# Mutating a minibinder against a DUF4926 protein

The target is a DUF4926 domain-containing protein from Spirochaetota.

Target sequence: MKSYYIRTYSGSTDYLSILDETAEGFMVRIYRDQDGYEKIIDEYMPASLFESCIRTGYLLEIEKKAASASA

Starting binder: NSEEKEVEFILFRFLLKNAKKFSSETLDILLDFFINSREAFEVVKRYKKKGKSEKELIKALAKVIEKEGEKFGVSKEEIKAVVKALKKVAKNQ

All structures and binding changes here are computational predictions rather than measurements.

## 1. S2→T

With S2→T, predicted binding stays about level with the starting design, our first parent. Serine and threonine alike only graze target D35 from the start of binder helix 1. Binder K5 loses its salt bridge to target D14 and its packing against target D33, at no evident cost. The parent stays.

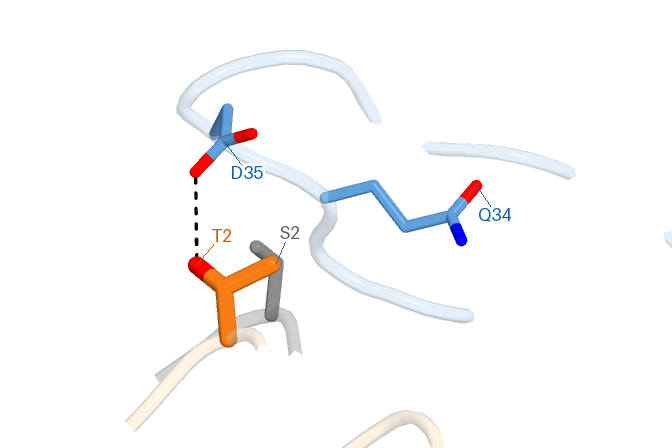
S2→T beside target Q34 and D35, with the old side chain gray, the new one orange and target residues blue. Dashes in these pictures mark polar contacts in a single prediction; the description keeps to bonds found in a majority of the models.

## 2. K5→Y

Carrying K5→Y, the binder is expected to hold the target much as before, so lysine stays. In helix 1, lysine forms a salt bridge with target D14 and hydrogen bonds to target T13 and the D33 backbone. Tyrosine instead rests against target S12 and makes a backbone hydrogen bond with target R32, apparently an even trade.

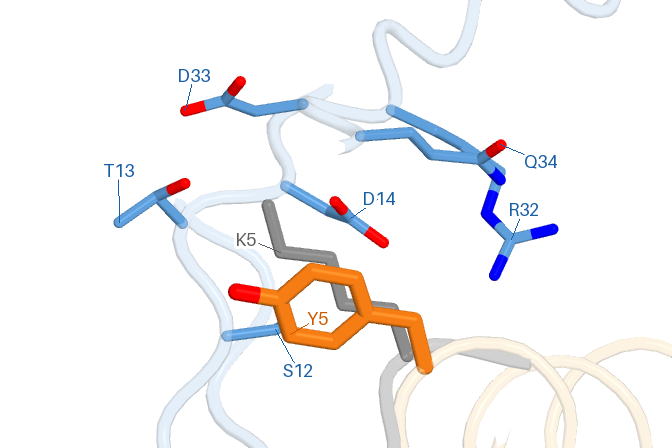
K5→Y with target S12, T13, D14, R32 and D33.

## 3. E8→D/F9→D/F41→L

For E8→D/F9→D/F41→L, the computed call is no real change, and the parent stands. In helix 1, D8 hydrogen-bonds to target T8 and S10, while D9 gives up the ring's contact with target I30 and I41 for a salt bridge to target R32. Binder E6 loses its own bridge to that arginine, so gains and losses may cancel. In helix 3, L41 still leans on target Y9.

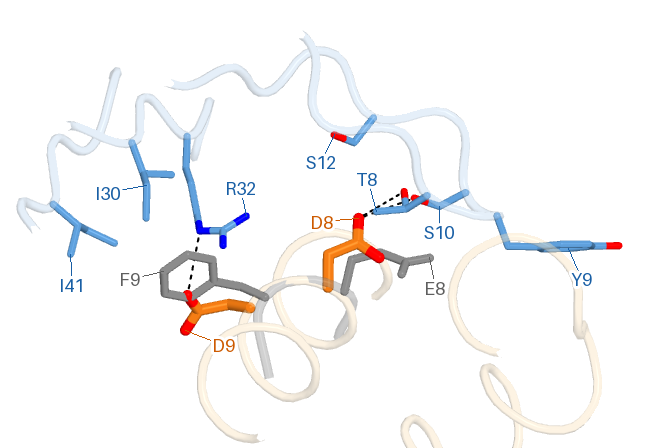
E8→D and F9→D with target T8, S10, I30, R32 and I41.

## 4. S2→N

Modelled binding stays put with S2→N, which is not kept. Asparagine makes a hydrogen bond to target D35 that serine lacks, but binder K5 again loses its bridge to target D14. A new hydrogen bond need not bring a net gain.

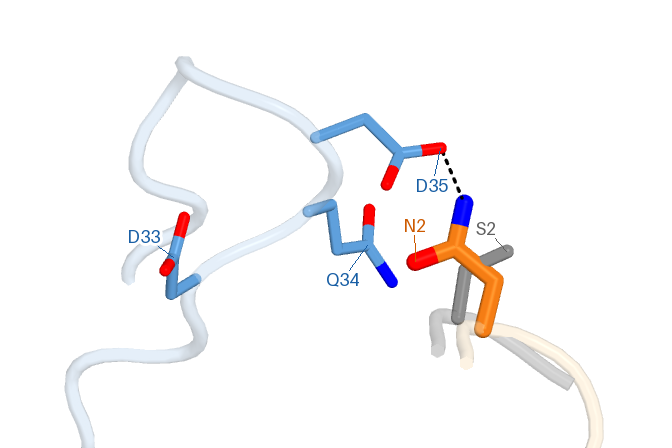
S2→N near target D33, Q34 and D35.

## 5. F9→I

Once F9→I is in place, the binder is predicted to bind about as before, and the parent remains. Isoleucine still meets target R32 but no longer reaches target I30 or I41, and binder E6 loses its links to target R32 and Q34. The aromatic ring at position 9 seems dispensable.

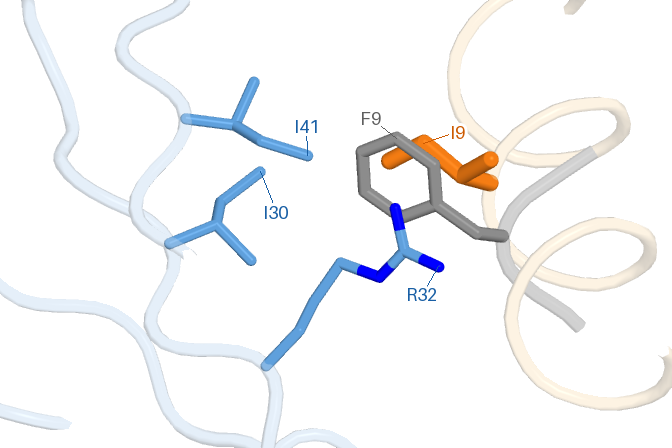
F9→I with target I30, R32 and I41.

## 6. L11→I

For L11→I, the call is improved predicted binding, and this variant becomes the parent. Leucine at this helix 1 position has no lasting contact with the target, and isoleucine only brushes target Y58, which hardly explains the gain.

The effect may be indirect, with a side chain branched close to the backbone adjusting how the helix sits. Binder F12 now reaches target L16. Binder E8 exchanges hydrogen bonds to the target's Y9 and S10 backbone for one to target S12, though it also nears the like charge of target D14.

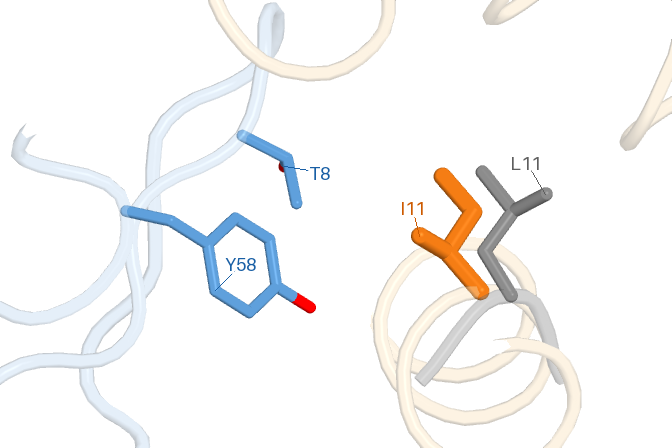
L11→I near target T8 and Y58.

## 7. R13→N

With R13→N, computed binding holds steady, so the L11→I parent stays. Arginine in helix 1 forms a salt bridge with target E43, which the shorter, neutral asparagine scarcely reaches. That bridge appears to contribute little, as is common when water competes for both charges.

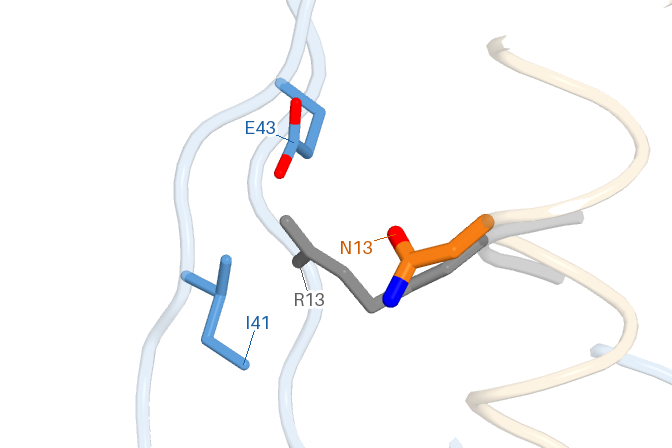
R13→N beside target I41 and E43.

## 8. F12→W/R13→L/L15→G

Given F12→W/R13→L/L15→G, all in helix 1, the binder is predicted to bind far more loosely, and the variant is dropped. Tryptophan keeps phenylalanine's hydrophobic partners, target I6, L16, I30, M45 and Y58, and adds target L59. L13 loses the bridge to target E43, and G15 gives up leucine's packing against target L49 and Y58.

Losing that bridge is tolerated in variant 7, so suspicion falls on the other mutations. Tryptophan may crowd its site, while glycine removes hydrophobic surface and tends to destabilize helices. The variant cannot separate these effects.

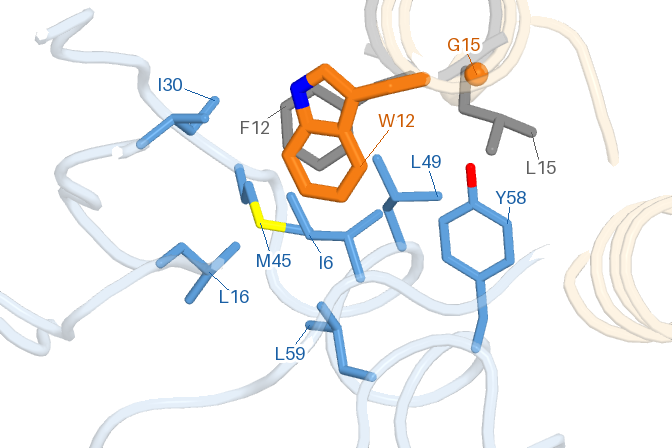
F12→W and L15→G with target I6, L16, I30, M45, L49, Y58 and L59.

## 9. F34→K

For F34→K, the computed call is greatly weakened binding, so phenylalanine stays. In the parent, this helix 2 residue shares a main-chain hydrogen bond with target Y9. Lysine lies against target Y58 instead, and binder K5 and E8 lose hydrogen bonds to the target loop spanning T8 to T13, although E8 finds others. A side-chain swap can thus cost a backbone bond, perhaps here because the ring helps position the binder against the loop.

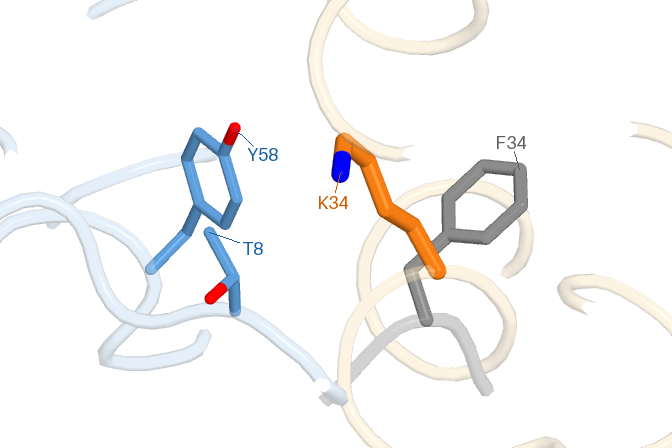
F34→K near target T8 and Y58.

## 10. E8→K/R13→N/L31→V

Predicted binding goes down with E8→K/R13→N/L31→V, and the parent stands. K8 loses glutamate's hydrogen bonds to target T8, S10 and S12, bonding instead to the backbone of target G11. In helix 2, the shorter V31 keeps target T56 and Y58 but loses target S52 and C53. N13 gives up the bridge to target E43, but is neutral alone, so position 8, position 31 or both probably account for the loss.

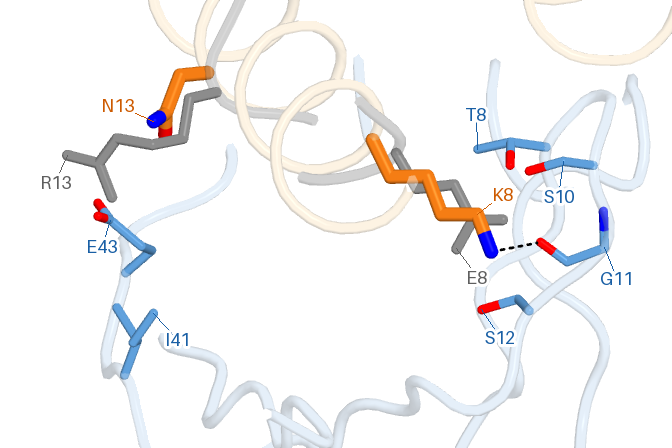
E8→K and R13→N with target T8, S10, G11, S12 and E43.

## 11. E6→A/I11→L/F34→H

With E6→A/I11→L/F34→H in place, the binder is expected to hold the target more loosely, and the variant is set aside. A6 cannot make glutamate's salt bridge to target R32 or its hydrogen bond to target Q34. L11 undoes the earlier favorable mutation, and binder F12 loses touch with target L16. H34, like lysine, sits against target Y58 without the main-chain bond to target Y9. Earlier variants make positions 11 and 34 the likelier causes.

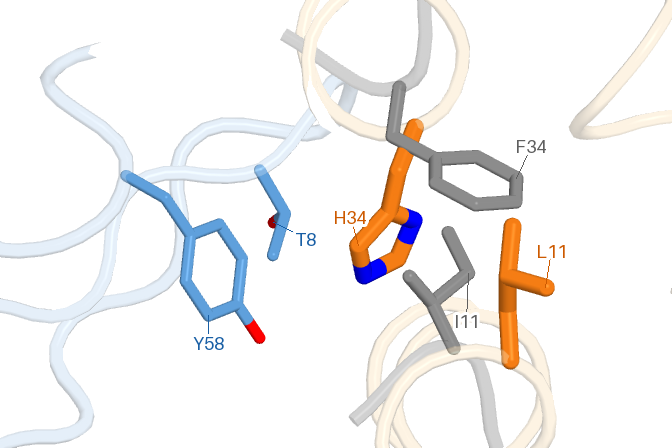
F34→H and I11→L near target T8 and Y58.

## 12. E6→L/L31→E/I35→Y

For E6→L/L31→E/I35→Y, the prediction is much weaker binding, and the parent remains. L6 loses the polar links to target R32 and Q34. E31 hydrogen-bonds to target S52 and T56 but leaves target Y58, and placing a charge where leucine was packed probably costs more than those bonds repay. Also in helix 2, Y35 keeps target Y58 and reaches target R7, but loses target T56 and a main-chain bond to target Y9. No single mutation can be assigned the blame.

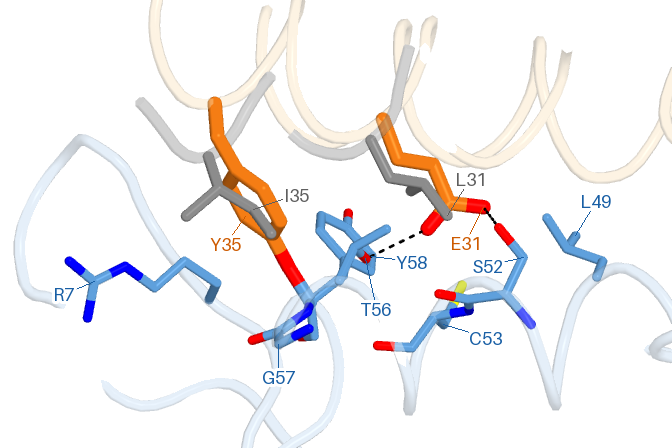
I35→Y and L31→E with target R7, S52, C53, T56 and Y58.

## 13. K5→R/E8→D/F9→E

Modelled binding goes up with K5→R/E8→D/F9→E, and these helix 1 mutations join L11→I in the new parent. R5 leaves target T13 and D33 to hydrogen-bond with target S10 and lie against target S12. D8 keeps hydrogen bonds to target T8 and S10 and remains near target D14. E9 gives up target I30 and I41, stays against target R32 and forms a salt bridge with target K39. Binder E6 loses its bridge to target R32.

Variant 3 also has D8 and an acidic residue 9, without a gain. Glutamate's longer reach or the new arginine may make the difference, but neither is tested alone.

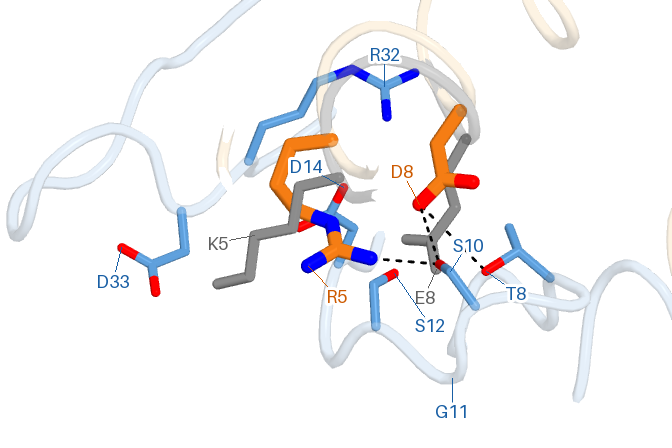
E8→D and K5→R with target T8, S10, S12, D14 and D33.

## 14. E9→V/F12→Y/S37→T

Carrying E9→V/F12→Y/S37→T, the binder is predicted to bind more loosely than its new parent, which stays. V9 loses the bridge to target K39. Y12 gains a hydrogen bond to target D14 but loses target L16 and M45, suggesting that a hydroxyl suits this hydrophobic patch poorly. In a binder loop, T37 skims target Y9 as serine does, while binder F34 loses its main-chain bond to that tyrosine. Any of these losses could contribute.

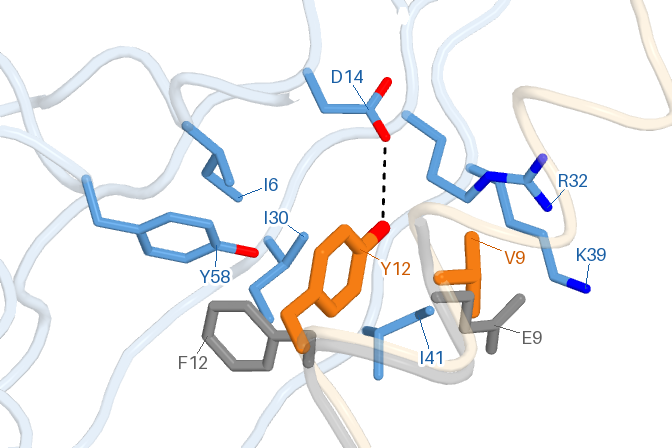
F12→Y and E9→V with target I6, D14, I30, R32, K39 and Y58.

## 15. I11→V/R13→K/N36→F

For I11→V/R13→K/N36→F, computed binding is essentially unchanged, and the parent is retained. V11, branched like isoleucine, still brushes target Y58. K13 keeps the positive charge but not the bridge to target E43. In helix 2, F36 makes only glancing contact with target R7 and Y9.

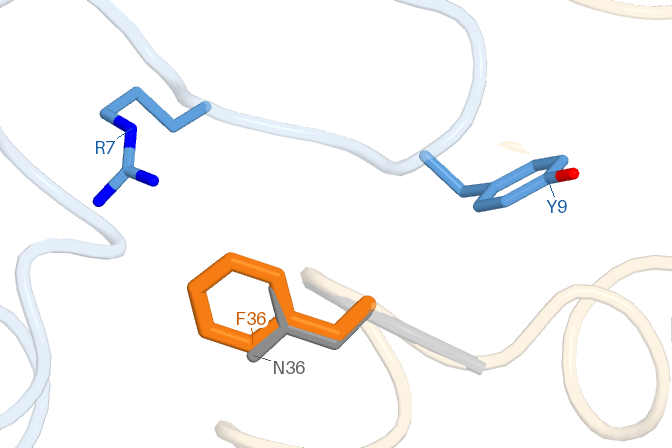
N36→F beside target R7 and Y9.

## 16. K20→Q

Predicted binding stays put with K20→Q, so lysine remains. Both side chains rest on target P46 from helix 1, suggesting that this contact does not need the charge.

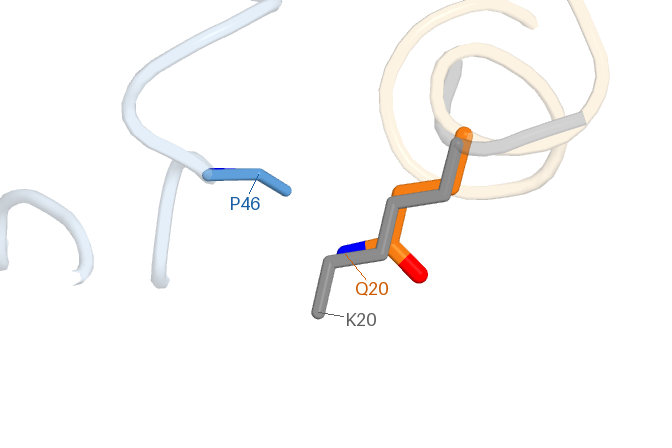
K20→Q beside target P46.

## 17. N36→Y

With N36→Y, the binder is expected to bind much as before, and the mutation is not kept. Asparagine only skims target Y9, whereas tyrosine hydrogen-bonds to target R7. The new bond may simply replace one with water.

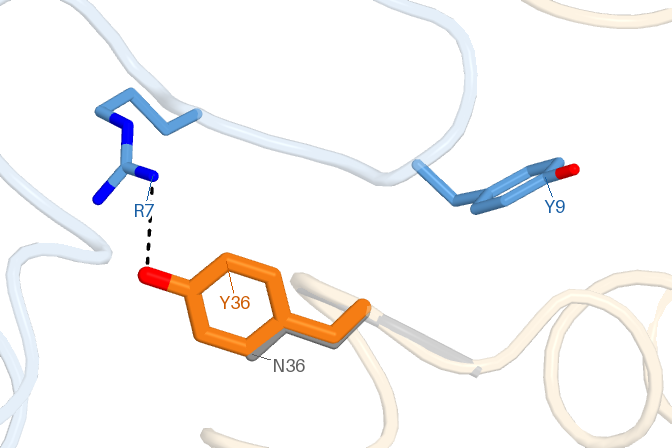
N36→Y with target R7 and Y9.

## 18. A19→S

For A19→S, the computed call is about the same binding, and alanine stays. Either small side chain fits against target L49 from helix 1, so the added hydroxyl seems tolerated.

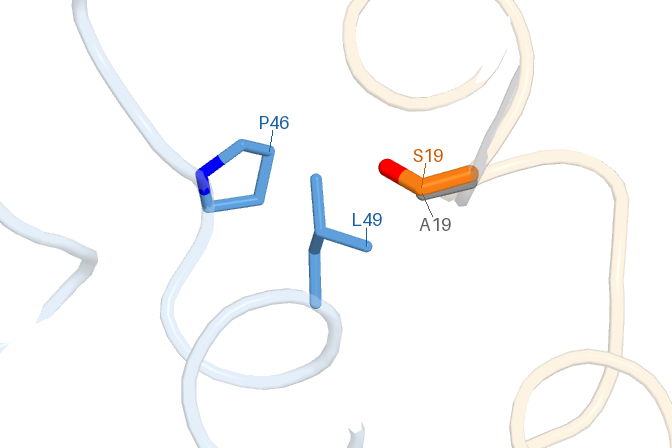
A19→S near target P46 and L49.

## What the target wants

The best design is variant 13, which carries K5→R/E8→D/F9→E/L11→I and is predicted to bind far better than the starting design.

Final binder: NSEEREVDEIIFRFLLKNAKKFSSETLDILLDFFINSREAFEVVKRYKKKGKSEKELIKALAKVIEKEGEKFGVSKEEIKAVVKALKKVAKNQ

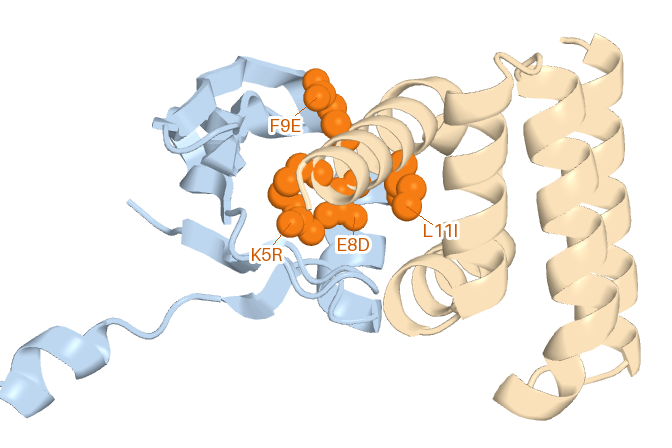
The final complex, with the target pale blue, the binder pale orange and side chains that differ from the start as orange spheres.

The predictions favor a hydrophobic center. Binder F12 sits on target I6, L16, I30, M45 and Y58, and binder L15, L31 and I35 cover the target surface around L49, C53, T56 and Y58. They also favor phenylalanine at binder position 34, with its main-chain bond to target Y9, and isoleucine over leucine at position 11.

Around that center, the favored side chains are polar: binder R5 and D8 bond to the target loop around S10, and binder E9 pairs with target K39, a benefit seen only for the set. Binder D28 bridges to target R55 but is never varied. Binder positions 2, 13, 19, 20 and 36 accept the single mutations tried, without predicted gain.

The clearest thing to avoid is lysine at binder position 34. Combined variants also argue, less directly, against histidine there, a larger or more polar ring at 12, glycine at 15, a shorter or charged residue at 31, tyrosine at 35 and a positive charge at 8.